Biochemist: The target is an AlpA family phage regulatory protein from Alteromonadaceae.

Target sequence: MTDVTILRLPEVLLKSGSKRSTLWQHIKAGLFVPPIKLGGRSSGFIKHEVDAIIAAHAVGMDDKEVKDLVVKLVEKRKESASKLLQELVA

Starting nanobody, numbered sequentially along the chain: EVQLVESGGGLVQPGGSLRLSCAASGRTSSLYMVGWFRQAPGQEREFVALIRWSNGDTDYSDSAKGRFTISRDNAKNTVYLQMNSLKPEDTGVYFCAASDEERPFRTYWGQGTQVTVSS

A model of the two together, with the target as the first chain:
Amino acid sequence: MTDVTILRLPEVLLKSGSKRSTLWQHIKAGLFVPPIKLGGRSSGFIKHEVDAIIAAHAVGMDDKEVKDLVVKLVEKRKESASKLLQELVA
Amino acid sequence: EVQLVESGGGLVQPGGSLRLSCAASGRTSSLYMVGWFRQAPGQEREFVALIRWSNGDTDYSDSAKGRFTISRDNAKNTVYLQMNSLKPEDTGVYFCAASDEERPFRTYWGQGTQVTVSS
């Protein structure tokens, strides 16, 4: 049901048009979603969250609107994980 | 649609140089970012270099900075990767990739070209 596609940092840079340093600056500032850990030293980004931020920029959202979107995306990340865990235990 | 075709790979000794080419064809007027990624056996695909199609701004991985140069030729719709001072750890399949400004959720990938650095 939930099919989560993971993007690695290089593909995020390709899609967003951001420089590497700019992306990390945006993550620190709450303007981009933080990566998720995949195990060990591996991390990645959730594709639909990356695409949502790209879409927000495309429609001209300002920094405050983007920060609010990022908060909502991370919140939904936790809700989706909780729902999946409940379904697997049930 | 955009098609990307890489060329210029091969076998080279440590310290040597290679120039990779990526020819873009199809709907190239909307290209956003174009770049090079590489994948060594048993490893994940790794960023090497990117160039913004519209203005030529570049970005490099730490391993590429100072040794590799990405450039473009607008007339030929071609992106190059000049690789100097090659090391065995640069060995891998090099893929050209591009994103589309008009279709921001689409990315395009080439077939890859093998680069082998060994003595």

Structural biologist: All the structures and binding outcomes here are computed predictions, not measurements.

Biochemist: What does Tyr32Ala do in the binder's CDR1?

Structural biologist: The ranking is about unchanged, so the starting design remains the template, our best so far. Tyr32 lies against the target's Ser16 and Gly17 and hydrogen-bonds to the Ser16 backbone. The ring may be dispensable, though the mutant's pose is too uncertain to interpret.

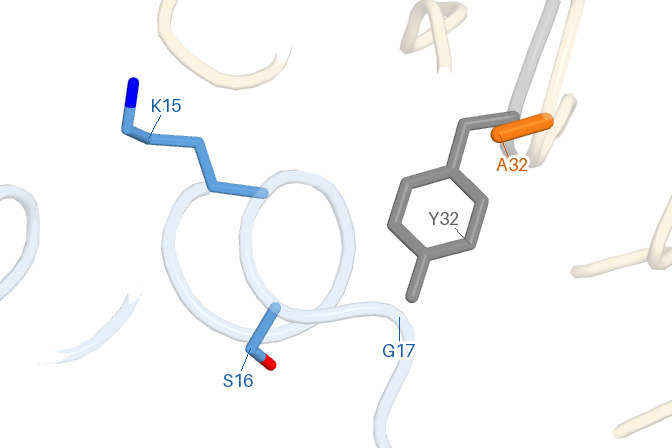
Tyr32Ala beside the target's Lys15, Ser16 and Gly17, with the old side chain gray, the new one orange and target residues blue. These views use one predicted model apiece and draw its polar contacts as dashes; only those that persist from model to model count as bonds in the text.

Biochemist: And Tyr32Lys with its neighbor Met33Lys?

Structural biologist: That mutant ranks lower, with no reliable pose. Met33 normally covers the target's Leu14 and Gly17. Two added positive charges may suit this greasy, lysine-flanked patch poorly, but I can't separate their effects.

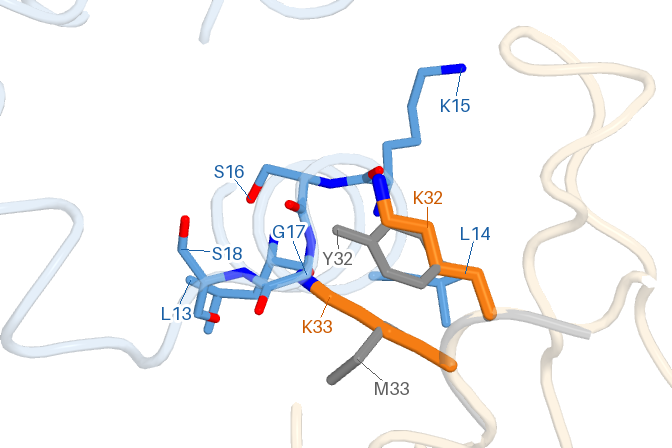
Tyr32Lys and Met33Lys, laid onto the template's pose, with target residues Leu13 through Ser18.

Biochemist: What about Asp59Gly in CDR2?

Structural biologist: The calculation disfavors it. Asp59 rests against the target's Lys19, and glycine removes both the side chain and its complementary charge. That could explain the drop, although the mutant can't be placed with confidence.

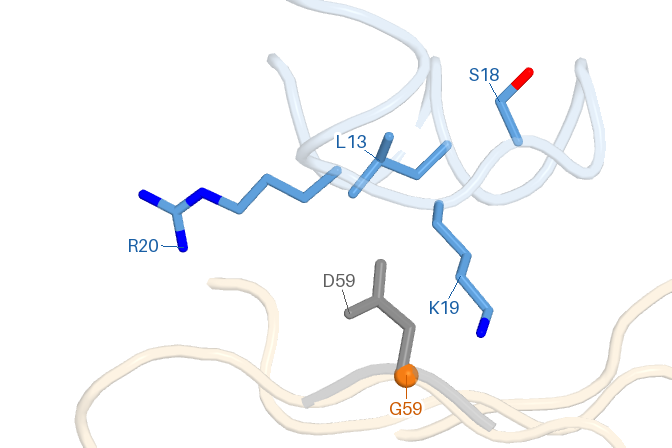
Asp59Gly, laid onto the template's pose, near the target's Leu13, Lys19 and Arg20.

Biochemist: How does Thr58Ser in CDR2 fare with Ser99Asp in CDR3?

Structural biologist: It ranks lower, and its pose is uncertain. Thr58 has no lasting target contact, whereas Ser99 touches the target's Leu14 and hydrogen-bonds to its backbone. I suspect the aspartate, which ordinarily can't donate a hydrogen bond as a hydroxyl can.

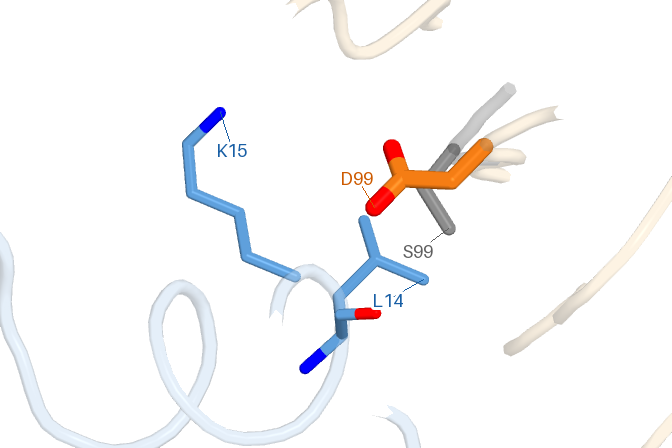
Ser99Asp beside the target's Leu14 and Lys15.

Biochemist: And Asp100Ser with Phe105Leu, both in CDR3?

Structural biologist: The modelled interface improves, and this becomes the template. Leu105 keeps phenylalanine's backbone hydrogen bond to the target's Lys15 and its contact with Asp51, while also reaching Ile54. A branched aliphatic side chain may fit that helical surface better. Position 100 makes no consistent contact either way, but losing its charge could contribute.

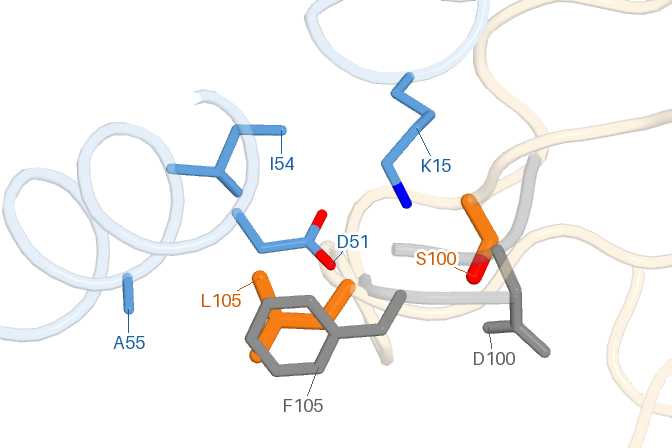
Phe105Leu and Asp100Ser with the target's Lys15, Asp51, Ile54 and Ala55.

Biochemist: What happens with Asp57Trp in CDR2?

Structural biologist: It ranks higher and is carried forward. Asp57 forms a salt bridge with the target's Lys19, and tryptophan lies against that lysine instead. Lysine has a long hydrocarbon stem, and covering it with a broad ring may be worth more than an ion pair competing with water.

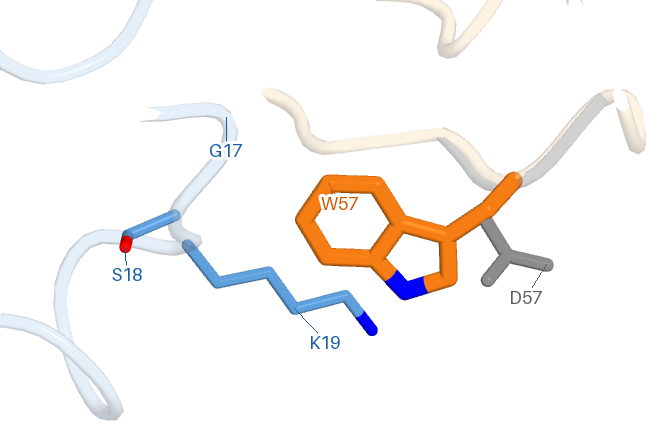
Asp57Trp near the target's Gly17, Ser18 and Lys19, with the old binder laid onto the new pose.

Biochemist: Then Leu50Arg and Trp57Glu together in CDR2?

Structural biologist: This mutant ranks far lower and has no dependable pose. Leu50 sits on the target's Leu13 and Leu14, where arginine would probably bury a charge, and glutamate gives up the ring on Lys19. Either could be costly.

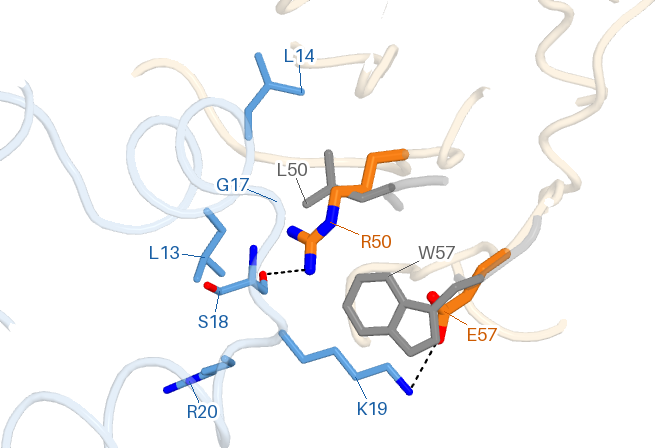
Leu50Arg and Trp57Glu with the target's Leu13, Leu14 and Gly17 through Arg20.

Biochemist: What does Arg52Gln do in that same loop?

Structural biologist: It ranks about level, so the template stays. Glutamine keeps arginine's hydrogen bond to the target's Gly17 backbone, and the binder's Met33 picks up Leu13. That bond apparently needs a donor but no positive charge.

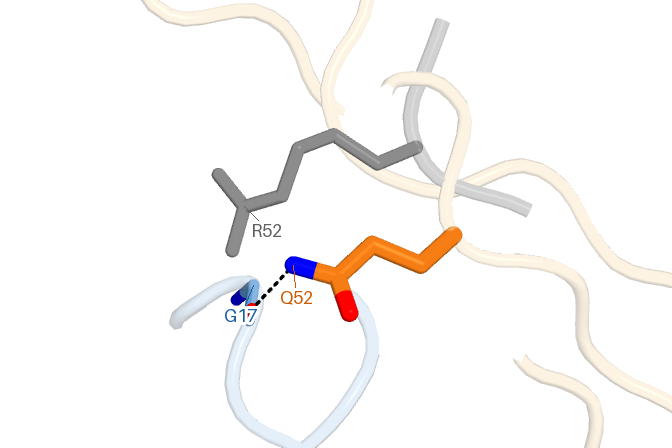
Arg52Gln beside the target's Gly17.

Biochemist: How about Asn55Ser in CDR2 with Glu102Ser in CDR3?

Structural biologist: The calculation favors the pair, and both join the template. Neither position touches the target consistently, before or after, so the contacts don't explain the gain.

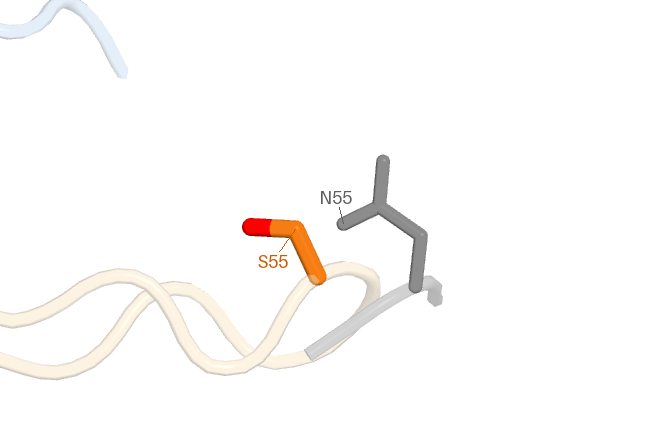
Asn55Ser, with no target residue close enough to be drawn.

Biochemist: And Arg52Gln on this template?

Structural biologist: Here it ranks higher and is kept. Gln52 holds the bond to the target's Gly17 and adds contact with Lys19. The binder's Met33 gains Ser18, Trp57 gains Arg20, and Ser99 gains Lys15. Meanwhile its Tyr32 lets go of Ser16, and framework Glu44 loses a salt bridge to the target's Arg8. Shedding positive charge may let CDR2 settle nearer the basic loop, but the earlier tie shows that any benefit depends on the rest of the binder.

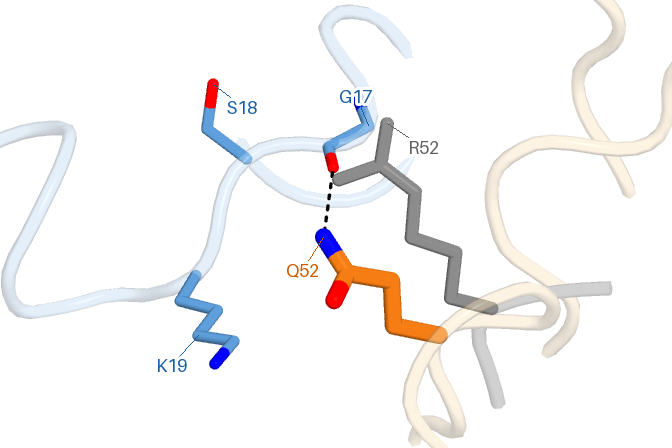
Arg52Gln with the target's Gly17, Ser18 and Lys19.

Biochemist: What comes of Leu50Val with Ser99Lys?

Structural biologist: The modelled interface deteriorates sharply, leaving no trustworthy pose. Valine may be too short to reach the target's Leu13 and Leu14 as Leu50 does. Lysine replaces the small serine bonded to the Leu14 backbone with a long cation beside the target's Lys15. Neither edit is isolated.

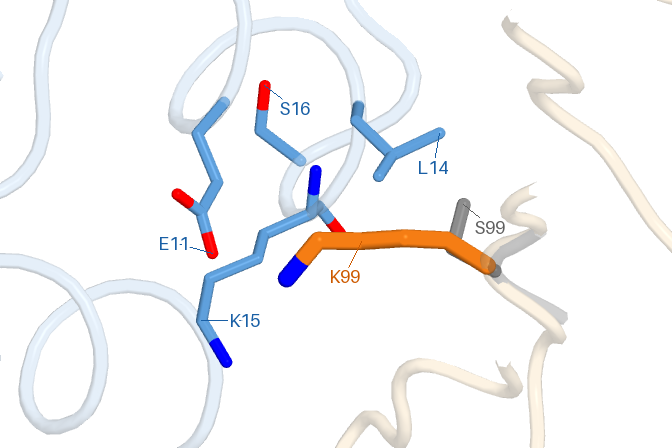
Ser99Lys, laid onto the template's pose, with the target's Glu11, Leu14, Lys15 and Ser16.

Biochemist: Suppose Trp57Asp and Leu105Phe restore two starting residues?

Structural biologist: The mutant ranks far lower and adopts a different pose. Asp57 finds no stable partner, where tryptophan covers the target's Lys19 and Arg20. Phe105 leaves Lys15, Asp51 and Ile54 for Thr22, His26 and a backbone-to-backbone hydrogen bond with Gly17. Together, tryptophan and leucine seem to help hold the template's orientation.

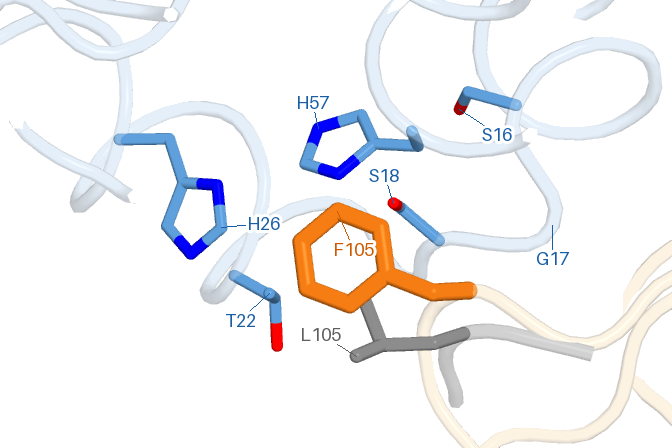
Leu105Phe near the target's Gly17, Thr22 and His26, with the old binder laid onto the new pose.

Biochemist: And Tyr32Leu with Ser55Gly?

Structural biologist: That combination is disfavored by the calculation. Leu32 touches the target's Gly17 as tyrosine does, while glycine loses serine's faint contact with Lys19. The binder's Ala97 and Thr107 gain Leu14, and Leu105 gains Ser16. However, Ser99 slips off Lys15, and two hydrogen bonds disappear, Gln52 to Gly17 and Leu105 to Lys15. Glycine might loosen CDR2, but that is an inference.

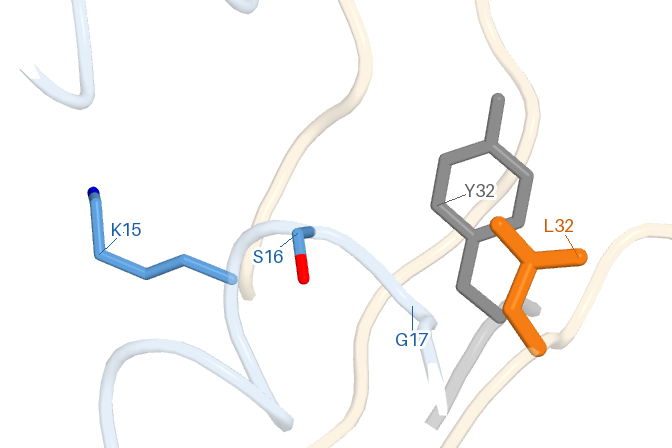
Tyr32Leu beside the target's Lys15, Ser16 and Gly17.

Biochemist: What about Asp59Gly combined with Ala97Gly in CDR3?

Structural biologist: It ranks much lower, without a convincing pose. In this template Asp59 forms a salt bridge with the target's Arg20, and Ala97 grazes Leu14. Glycines remove both side chains and add flexibility. The result agrees with the earlier loss from Asp59Gly alone, though position 97 may share the cost.

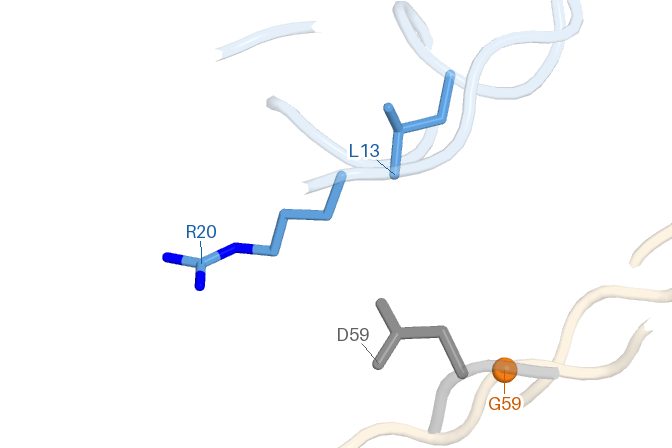
Asp59Gly near the target's Leu13 and Arg20.

Biochemist: How does Tyr32Leu do with Arg106Thr in CDR3?

Structural biologist: The modelled interface improves, making this the template. Leu32 only brushes the target's Ser16 and Gly17, and neither residue at 106 makes steady contact. The binder's Met33 gains Leu13 and Ala97 gains Leu14, although Leu105 loses its backbone bond to Lys15. Better coverage of the leucines, or less positive charge, may help. Since Tyr32Leu also appears in a lower-ranked mutant, I can't credit it alone.

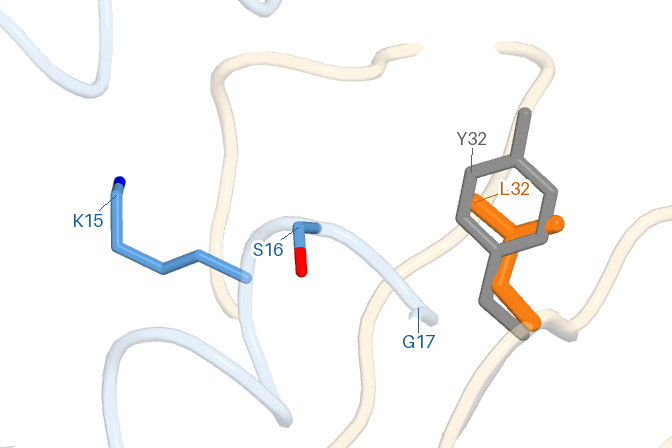
Tyr32Leu with the target's Lys15, Ser16 and Gly17.

Biochemist: And Ser99Asn by itself?

Structural biologist: It ranks lower. Asparagine touches the target's Leu14 and Lys15, but the hydrogen bond moves from the backbone of Leu14 to that of Lys15, and the binder's Ala97 loses Leu14. The site seems sized for serine, which also fits the aspartate and lysine mutants.

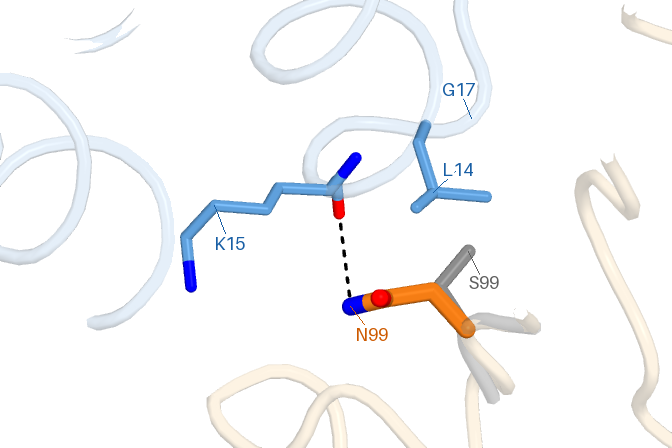
Ser99Asn with the target's Leu14, Lys15 and Gly17.

Biochemist: What does Asp59Glu do?

Structural biologist: The ranking hardly moves, and the template keeps aspartate. Both acids form the salt bridge with the target's Arg20, so charge appears to matter more than length.

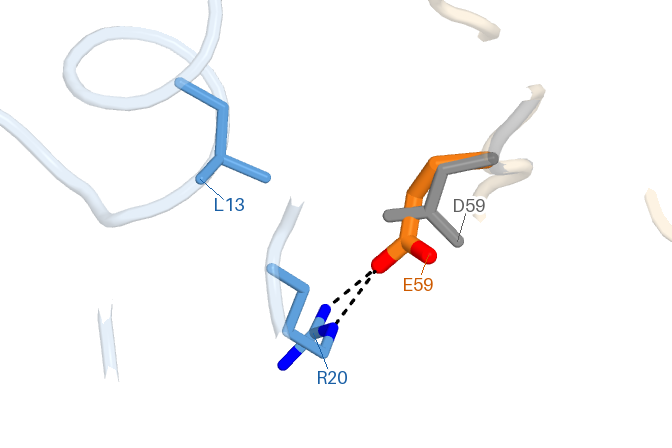
Asp59Glu near the target's Leu13 and Arg20.

Biochemist: Which design is best overall?

Structural biologist: The one carrying Tyr32Leu, Arg52Gln, Asn55Ser, Asp57Trp, Asp100Ser, Glu102Ser, Phe105Leu and Arg106Thr. It ranks far above the start, and its predicted interface is confident.

Final sequence: EVQLVESGGGLVQPGGSLRLSCAASGRTSSLLMVGWFRQAPGQEREFVALIQWSSGWTDYSDSAKGRFTISRDNAKNTVYLQMNSLKPEDTGVYFCAASSESRPLTTYWGQGTQVTVSS

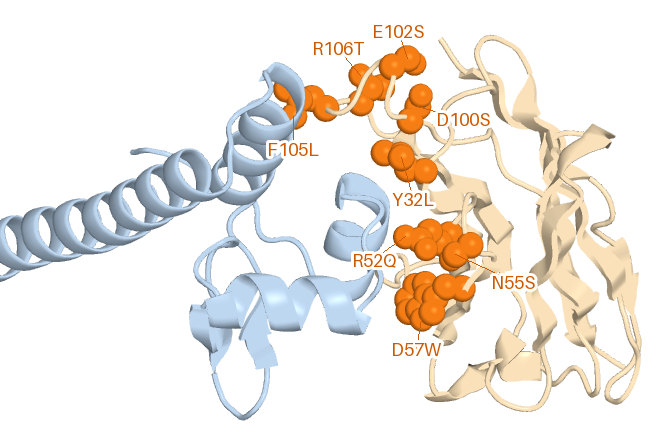
The whole final complex, with the target pale blue, the binder pale orange and side chains that differ from the start as orange spheres.

Biochemist: So what does this target want from a binder?

Structural biologist: The predictions favor a hydrophobic cover over the target's helical Pro10, Leu13 and Leu14, supplied by the binder's Met33, Leu50 and Ala97 and framework Phe37 and Phe47. Beside that patch, they favor uncharged hydrogen bonders: a small serine at 99 for the Leu14 backbone and, depending on context, glutamine at 52 for the Gly17 backbone.

For the target's Lys19 and Arg20, the calculation prefers a broad aromatic ring at binder position 57 and an acid of either length at 59. Leucine at 105 appears to suit the target's helix bearing Asp51, Ile54 and Ala55. Position 32 seems not to need its ring.

The predictions argue against glycine at 59 and larger side chains at 99. More tentatively, because the edits come in pairs, they disfavor positive charge at 33 or 50, shortening Leu50, glycine at 55 or 97, and trading Trp57 back for an acid.